A leucine on a β-strand, with lysines and arginines nearby, marked the binding site on the target, cysteine dioxygenase from Fictibacillus. The binder was a helical miniprotein of 64 residues.

Target sequence: MSSFLERVHTHFSFTTYPTSEQLRDALHDLQATKADVQPFLQAPEHYPYGRKMIYKTPWLEMLVMHWSKTIDCAPHDHGQSYGWVQLLSGQSSHTLYRVDQQGQPQAIKEKIEPTGSSLRVTNQLVHKMGTAGEEPLITLHVYAPPVSGMKVYDLPKCAVCIVADDCGAWWPEDQRQIVQEMRYSSTRIER

Starting binder sequence: SREEEIREFKERVRELGEGGDREVLARYISKAAGVDLDEALDFLKDIDYRNPLHVPVIAQYFMN

The two are predicted to dock like this:
């Protein structure tokens, strides 16, 4: 446990914002495994995932997520942050969106991402993830800067909100965690 | 400028995407964005890169 967090510090002790490629290389060099992150897993309960921040500096944050077998996260971005998501266990349904002129996200890419994949995250990119298959989905996330101003979409309501920094990628149950809420027009009926 | 680089990237991706050759497009993306060719090839397998409405997202994914 301390050896894993020591390895994290060794590879991620940047003194400025790293490039996306430096983050990717550091994540590959870390060689994180499911066993390494086991002590940090938090059960999803009724949420899309349990989340635990395991490392934070002024330049970046690293989180471990333990996904629900049945509930996907909402379509969301990561504010101005970039980074990577690595699949340590399980497979993920992964959807990318474009935001149309009315502000509605439209799915444009869907893929089942295999265990071991590293998924690029860029600023303002809207995506959704969830568990695919029977193995538990466990993911390791690194973001630079630490995520703030994340937008989360509720497609049935044609709504989007900015959530508090400690929220996951779902519409908050606690109204105090909604920083700002907005509506957009729908060009199709959600089902 | 970075804005001009992104604009040129979008124009080339639109042109090469309309040409329909995934490898040609992927090699351009890899060179222009400085990403691994295998990543660009893999990304393009599951997106309609010929659709000009998707070009902004391709740029957002690789150039941001």
């Amino acid at each position: 446990m301390s050896s894993f967090l020591e390895r994290v510090h060794t590879h991620f002790s940047f003194t400025t914002y790293p490039t996306s490629e430096q983050l990717r290389d550091a994540l590959h060099d870390l060689q994180a495994t499911k066993a390494d992150v086991q002590p940090f897993l938090q059960a999803p309960e009724h949420y899309p995932y349990g989340r635990k921040m395991i490392y934070k500096t002024p330049w970046l944050e690293m989180l471990v997520m333990h996904w629900s077998k049945t509930i996907d996260c909402a379509p969301h971005d990561h504010g101005q942050s970039y980074g990577w998501v690595q699949l340590l266990s399980g497979q993920s349904s992964h959807t990318l969106y474009r935001v149309d002129q009315q502000g509605q996200p439209q799915a444009i890419k869907e893929k089942i991402e295999p265990t071991g994949s590293s998924l690029r995250v860029t600023n303002q990119l809207v995506h959704k993830m969830g568990t695919a298959g029977e193995e538990p989905l466990i993911t390791l996330h690194v973001y630079a800067p630490p995520v703030s101003g994340m937008k989360v979409y509720d497609l049935p309501k044609c709504a989007v909100c900015i959530v508090a920094d400690d929220c996951g990628a779902w519409w908050p149950e606690d109204q105090r965690q909604i920083v700002q809420e907005m509506r957009y027009s729908s060009t199709r009926i959600e089902r | 400028s970075r804005e001009e680089e992104i604009r040129e990237f979008k124009e080339r991706v639109r042109e090469l995407g309309e040409g329909g050759d995934r490898e040609v497009l992927a090699r351009y993306i890899s060179k222009a964005a400085g990403v691994d060719l295998d990543e660009a090839l893999d990304f393009l397998k599951d997106i309609d890169y010929r659709n000009p409405l998707h070009v902004p997202v391709i740029a957002q994914y690789f150039m941001n």

Binding was never measured; all structures and outcomes came from computational prediction. Each mutant was made from, and compared with, the best binder so far, called the baseline. Only improvements were carried forward.

## Mutant 1: Asp46

Phenylalanine in place of Asp46 left the design a much weaker binder in the prediction. The aspartate, on helix 3, had rested against target Lys109 and Lys111 and formed a salt bridge with Lys109. The mutant could not be placed reliably, perhaps because a bulky, uncharged ring suited these lysines poorly.

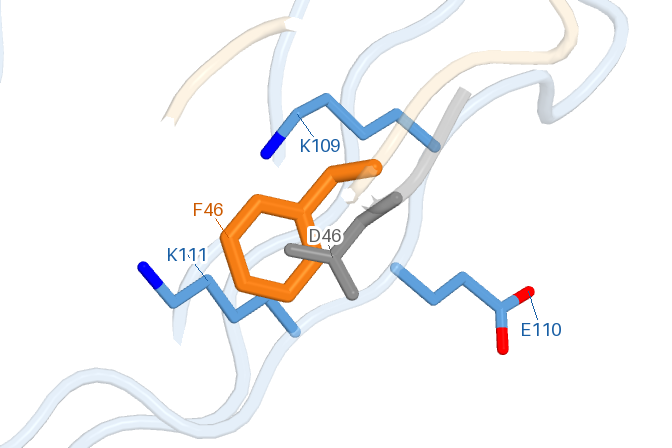
Phenylalanine (orange) in place of Asp46 (gray), overlaid on the baseline pose, with target Lys109, Glu110 and Lys111 (blue). Only one of the repeated predictions is pictured each time, with dashes for its possible hydrogen bonds; the text goes by what most predictions agree on, which may be fewer bonds.

## Mutant 2: Val35 and Leu41

The variant with isoleucine in place of Val35 and glutamate in place of Leu41 was predicted to bind far more weakly than the baseline. Val35, in a loop, had grazed target Glu21 and Arg120, while Leu41, on helix 3, had no consistent target contact. No dependable complex emerged. Either mutation might have disturbed the binder's own packing, but the contacts offered no explanation.

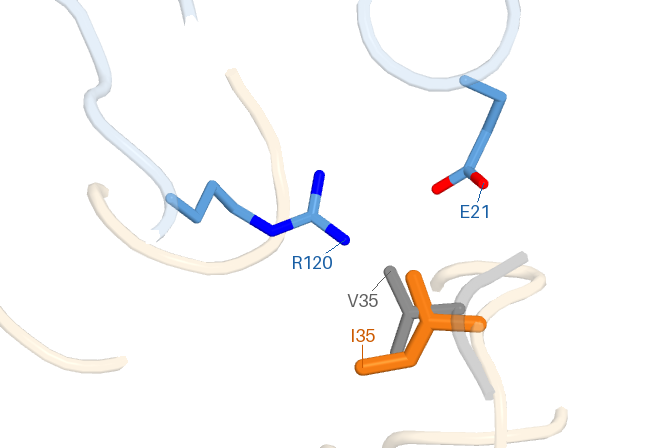
Isoleucine in place of Val35, with target Glu21 and Arg120.

## Mutant 3: Leu53 and Gln60

Modeling suggested that methionine in place of Leu53, with tyrosine in place of Gln60, greatly loosened binding. On helix 4, Leu53 had leaned on target Arg98. Gln60 had touched target Leu125 and hydrogen-bonded to the backbone of Asn123 and Gln124, while its own backbone bonded to Thr122. The mutant's placement was uncertain. Tyrosine may have crowded that target loop, though neither mutation was tested alone.

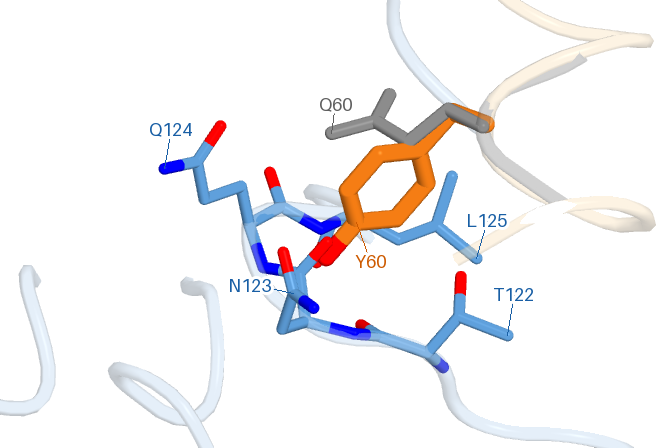
Tyrosine in place of Gln60, overlaid on the baseline pose, with target Thr122 through Leu125.

## Mutant 4: Tyr61

With histidine in place of Tyr61, the design ended up a far weaker predicted binder. The tyrosine, on helix 4, had lain against target Leu96, Arg120 and Leu125. The mutant had no well-defined binding mode, suggesting that a smaller, more polar ring covered the leucines inadequately.

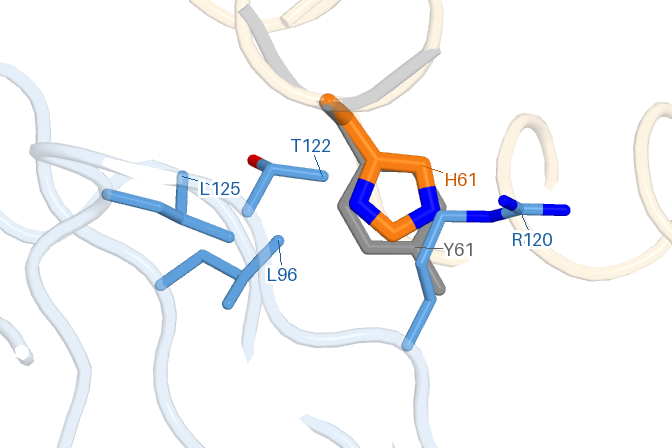
Histidine in place of Tyr61, overlaid on the baseline pose, with target Leu96, Arg120, Thr122 and Leu125.

## Mutant 5: Asn64

Introduced into the baseline, histidine in place of Asn64 produced essentially no change in predicted binding. The C-terminal asparagine had contacted target Thr122 and Asn123. Histidine kept Thr122 and exchanged Asn123 for Ser20, apparently an even trade.

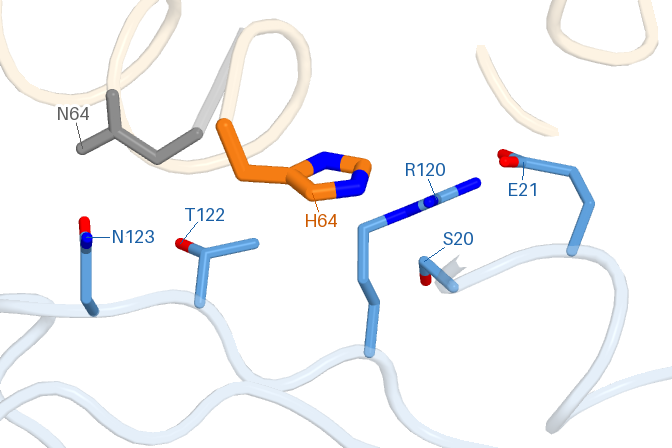
Histidine in place of Asn64, with target Ser20, Thr122 and Asn123.

## Mutant 6: Gln60

Leucine in place of Gln60 left the design a stronger predicted binder and was carried forward. The side-chain hydrogen bonds to target Asn123 and Gln124 disappeared, but leucine kept the backbone bond to Thr122 and settled against Gln124 and Leu125. Binder Asn64 lost its contact with target Thr122. Nonpolar packing may have been worth more here than hydrogen bonds that must compete with water.

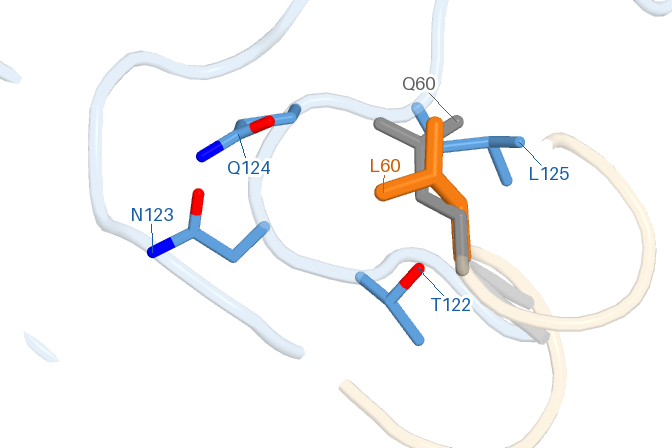
Leucine in place of Gln60, with target Thr122 through Leu125.

## Mutant 7: Phe43

The variant with aspartate in place of Phe43 was computed to bind much more weakly than the new baseline. The ring had reached from helix 3 to target Leu96 and Lys109. Aspartate gave no reliable complex, probably because it removed hydrophobic surface and set a charge beside the leucine.

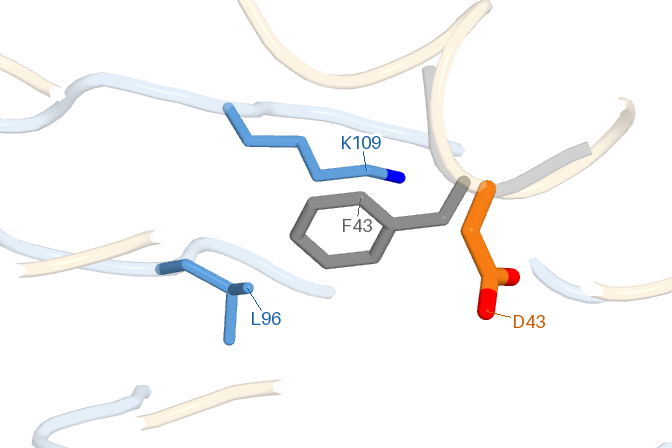
Aspartate in place of Phe43, overlaid on the baseline pose, with target Leu96 and Lys109.

## Mutant 8: Phe43

The model indicated that isoleucine in place of Phe43 sharply loosened binding. Although hydrophobic, isoleucine did not support a definite placement against target Leu96 and Lys109. Together, the two replacements suggested that the ring's reach and flat shape mattered along with its nonpolar character.

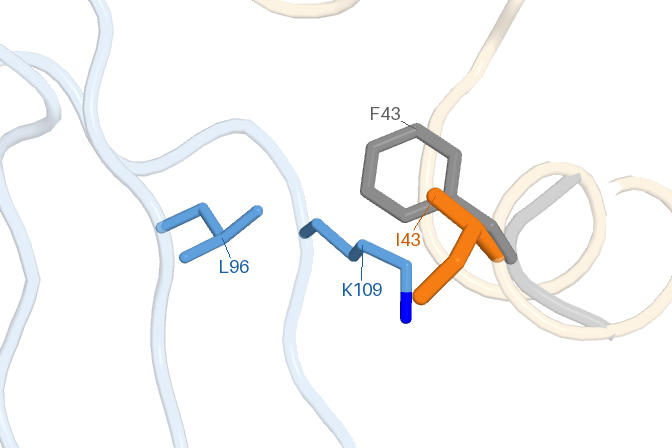
Isoleucine in place of Phe43, overlaid on the baseline pose, with target Leu96 and Lys109.

## Mutant 9: Val35

With lysine in place of Val35, predicted binding ended up far weaker. Valine had only brushed target Arg120, yet the mutant could not be positioned with confidence. Repulsion from that arginine was plausible, as was distortion of the binder's loop.

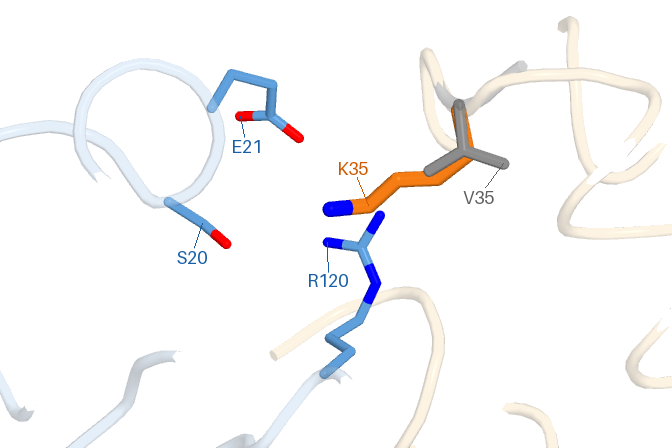
Lysine in place of Val35, overlaid on the baseline pose, with target Ser20, Glu21 and Arg120.

## Mutant 10: Ile47

Introduced into the baseline, valine in place of Ile47 produced a large loss in predicted binding. This loop isoleucine had nestled against target Ile108 and Lys109. Removing a single carbon left the complex uncertain, possibly because valine fell short of those residues.

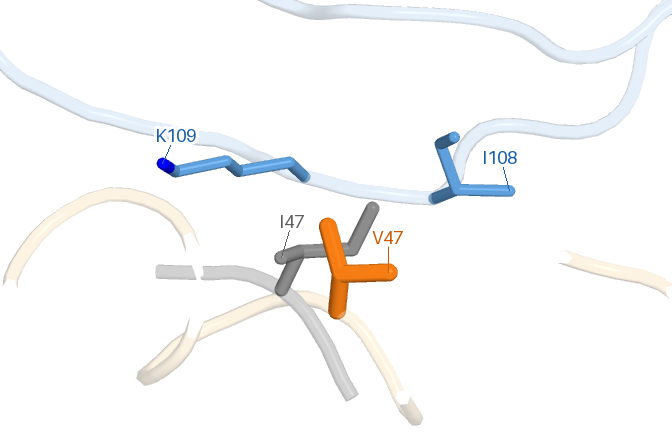
Valine in place of Ile47, with target Ile108 and Lys109.

## Mutant 11: Asp46 and His54

Glutamine in place of Asp46, with valine in place of His54, left the design a much weaker binder in the model. Asp46 had paired with target Lys109 and touched Lys111, while His54, on helix 4, had met target Ile108. No trustworthy arrangement remained, and this mutant alone could not separate the two effects.

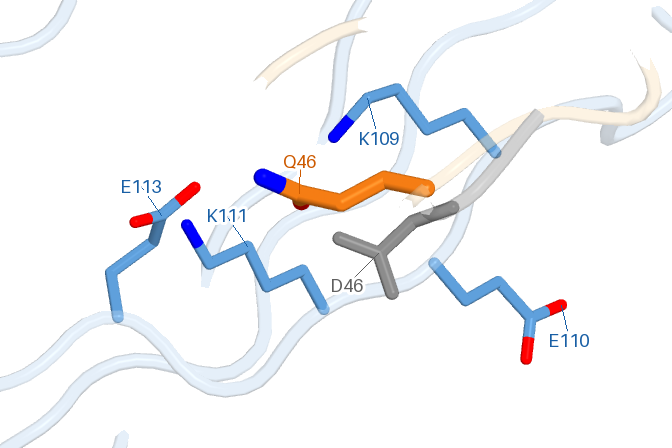
Glutamine in place of Asp46, overlaid on the baseline pose, with target Lys109, Glu110, Lys111 and Glu113.

## Mutant 12: His54

The variant with methionine in place of His54 was a far weaker predicted binder than the baseline. A nonpolar side chain would ordinarily suit histidine's partner, target Ile108, yet the binding mode became uncertain. The contacts did not account for this.

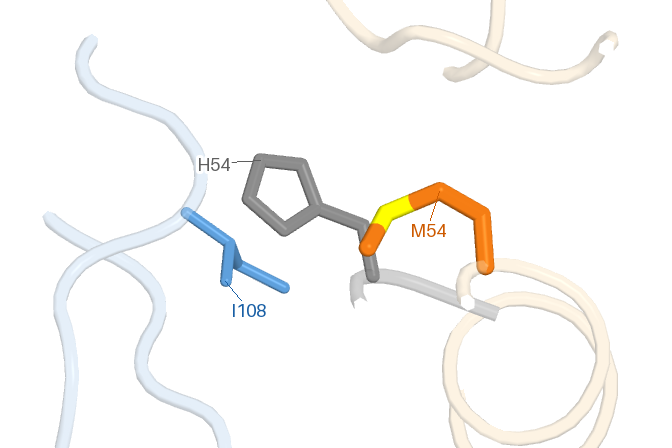
Methionine in place of His54, with target Ile108.

## Mutant 13: Asp46

Modeling suggested that glutamine in place of Asp46, on its own, greatly loosened binding. Glutamine could not form aspartate's salt bridge with target Lys109, and no reliable complex appeared. This mutation thus sufficed for a loss like that of mutant 11. As with phenylalanine, the result implied a preference for a short acid beside target Lys109 and Lys111.

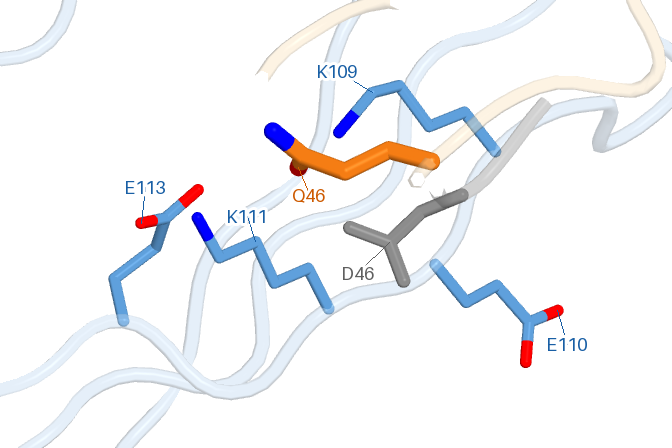
Glutamine in place of Asp46, superimposed on the baseline pose, with target Lys109, Glu110, Lys111 and Glu113.

## Mutant 14: Asn64

With glutamine in place of Asn64, predicted binding ended up much like the baseline's. Asparagine had touched target Asn123 and hydrogen-bonded to its backbone, whereas glutamine merely skimmed Thr122 and Asn123. That terminal hydrogen bond seemed to contribute little.

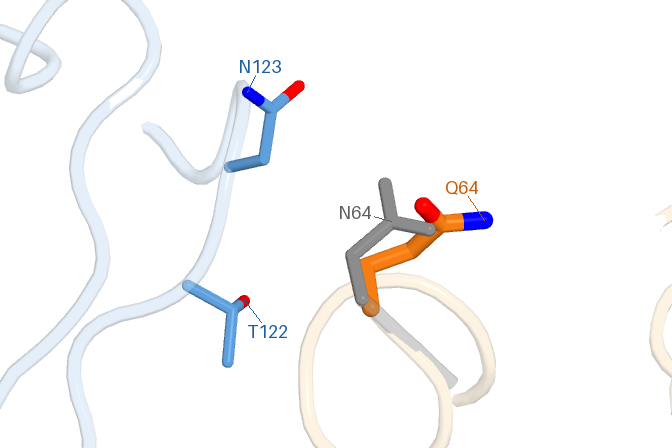
Glutamine in place of Asn64, with target Thr122 and Asn123.

## Mutant 15: Leu53

Introduced into the baseline, glutamate in place of Leu53 produced a gain in predicted binding and was retained. Like leucine, glutamate lay against target Arg98, but it also formed a salt bridge with it. Adding a complementary charge while preserving the contact probably explained the gain.

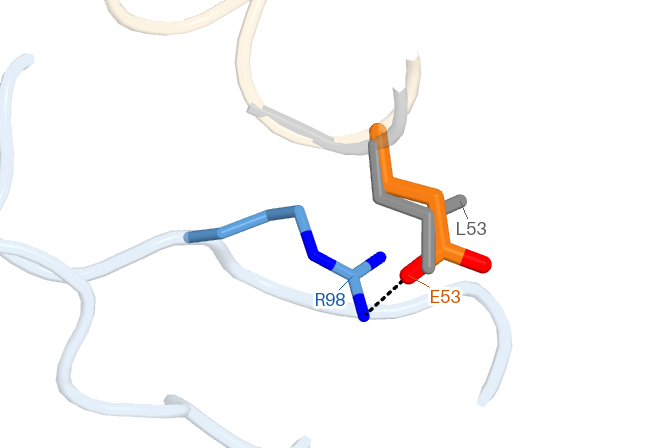
Glutamate in place of Leu53, with target Arg98.

## Mutant 16: Lys10 and His54

Glutamate in place of Lys10, with alanine in place of His54, left the design a stronger predicted binder, and both were kept. Position 10, on helix 1, had no persistent target contact before or after, and alanine retained only a trace of histidine's contact with target Ile108. Elsewhere, binder Ile47 and Val57 gained contacts with target Ile108 and Leu96, respectively, while binder Asp46 lost its salt bridge to target Lys109. Alanine may have let its neighbors settle closer, or glutamate may have suited the site's positive charge from a distance; neither effect was isolated.

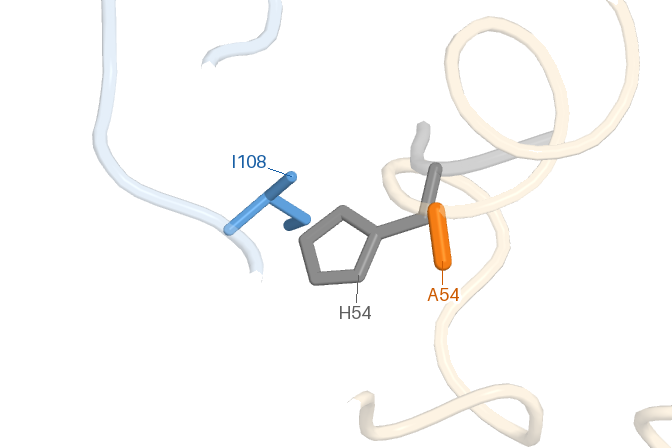
Alanine in place of His54, with target Ile108.

## Mutant 17: Glu39 and Leu60

The variant with tryptophan in place of Glu39 and histidine in place of Leu60 was predicted to bind far more weakly than the baseline. Glu39, on helix 3, had formed a salt bridge with target Arg120 despite the like charge of nearby target Glu21. Leu60 had rested on target Gln124 and Leu125, its backbone bonded to Thr122. The mutant lacked a dependable placement, which could have reflected lost charge pairing, poorer nonpolar packing or both.

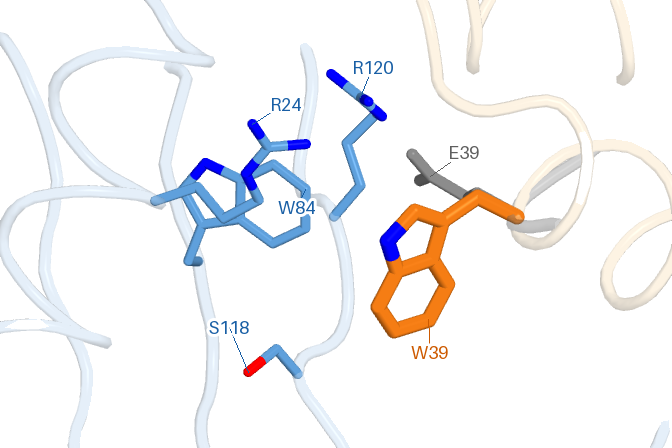
Tryptophan in place of Glu39, overlaid on the baseline pose, with target Arg24, Trp84, Ser118 and Arg120.

## Final design and site preferences

Mutant 16 was the best design overall, with a confidently modeled interface and far stronger predicted binding than the start. It carried glutamate in place of both Lys10 and Leu53, alanine in place of His54, and leucine in place of Gln60.

Final binder sequence: SREEEIREFEERVRELGEGGDREVLARYISKAAGVDLDEALDFLKDIDYRNPEAVPVIALYFMN

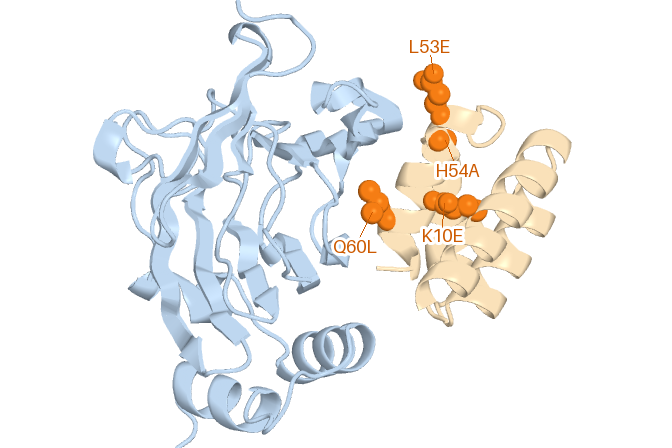
The final complex, with the target pale blue, the binder pale orange and side chains differing from the start as orange spheres.

The predictions favored a closely fitted hydrophobic center. Aromatic rings at binder Phe43 and Tyr61 covered target Leu96 and Leu125, respectively. Aliphatic side chains completed the patch: binder Ile47 against target Ile108 and Lys109, binder Val57 against target Leu96, Arg98 and Ile108, and binder Leu60 against target Gln124 and Leu125.

Around this center, the favored design set acids opposite the target's basic residues. Binder Asp36, Glu39 and Asp42 paired with target Arg24, Arg120 and Lys111, respectively, although none was mutated alone. Binder Asp46 and Glu53 were preferred beside target Lys109 and Arg98, even though neither salt bridge persisted in the final model.

Binder position 64 tolerated other polar residues, and alanine at 54 was supported only in combination with glutamate at 10. The predictions argued against neutral replacements for Asp46, lysine at 35, methionine at 54, and smaller or more polar side chains at 43, 47 and 61.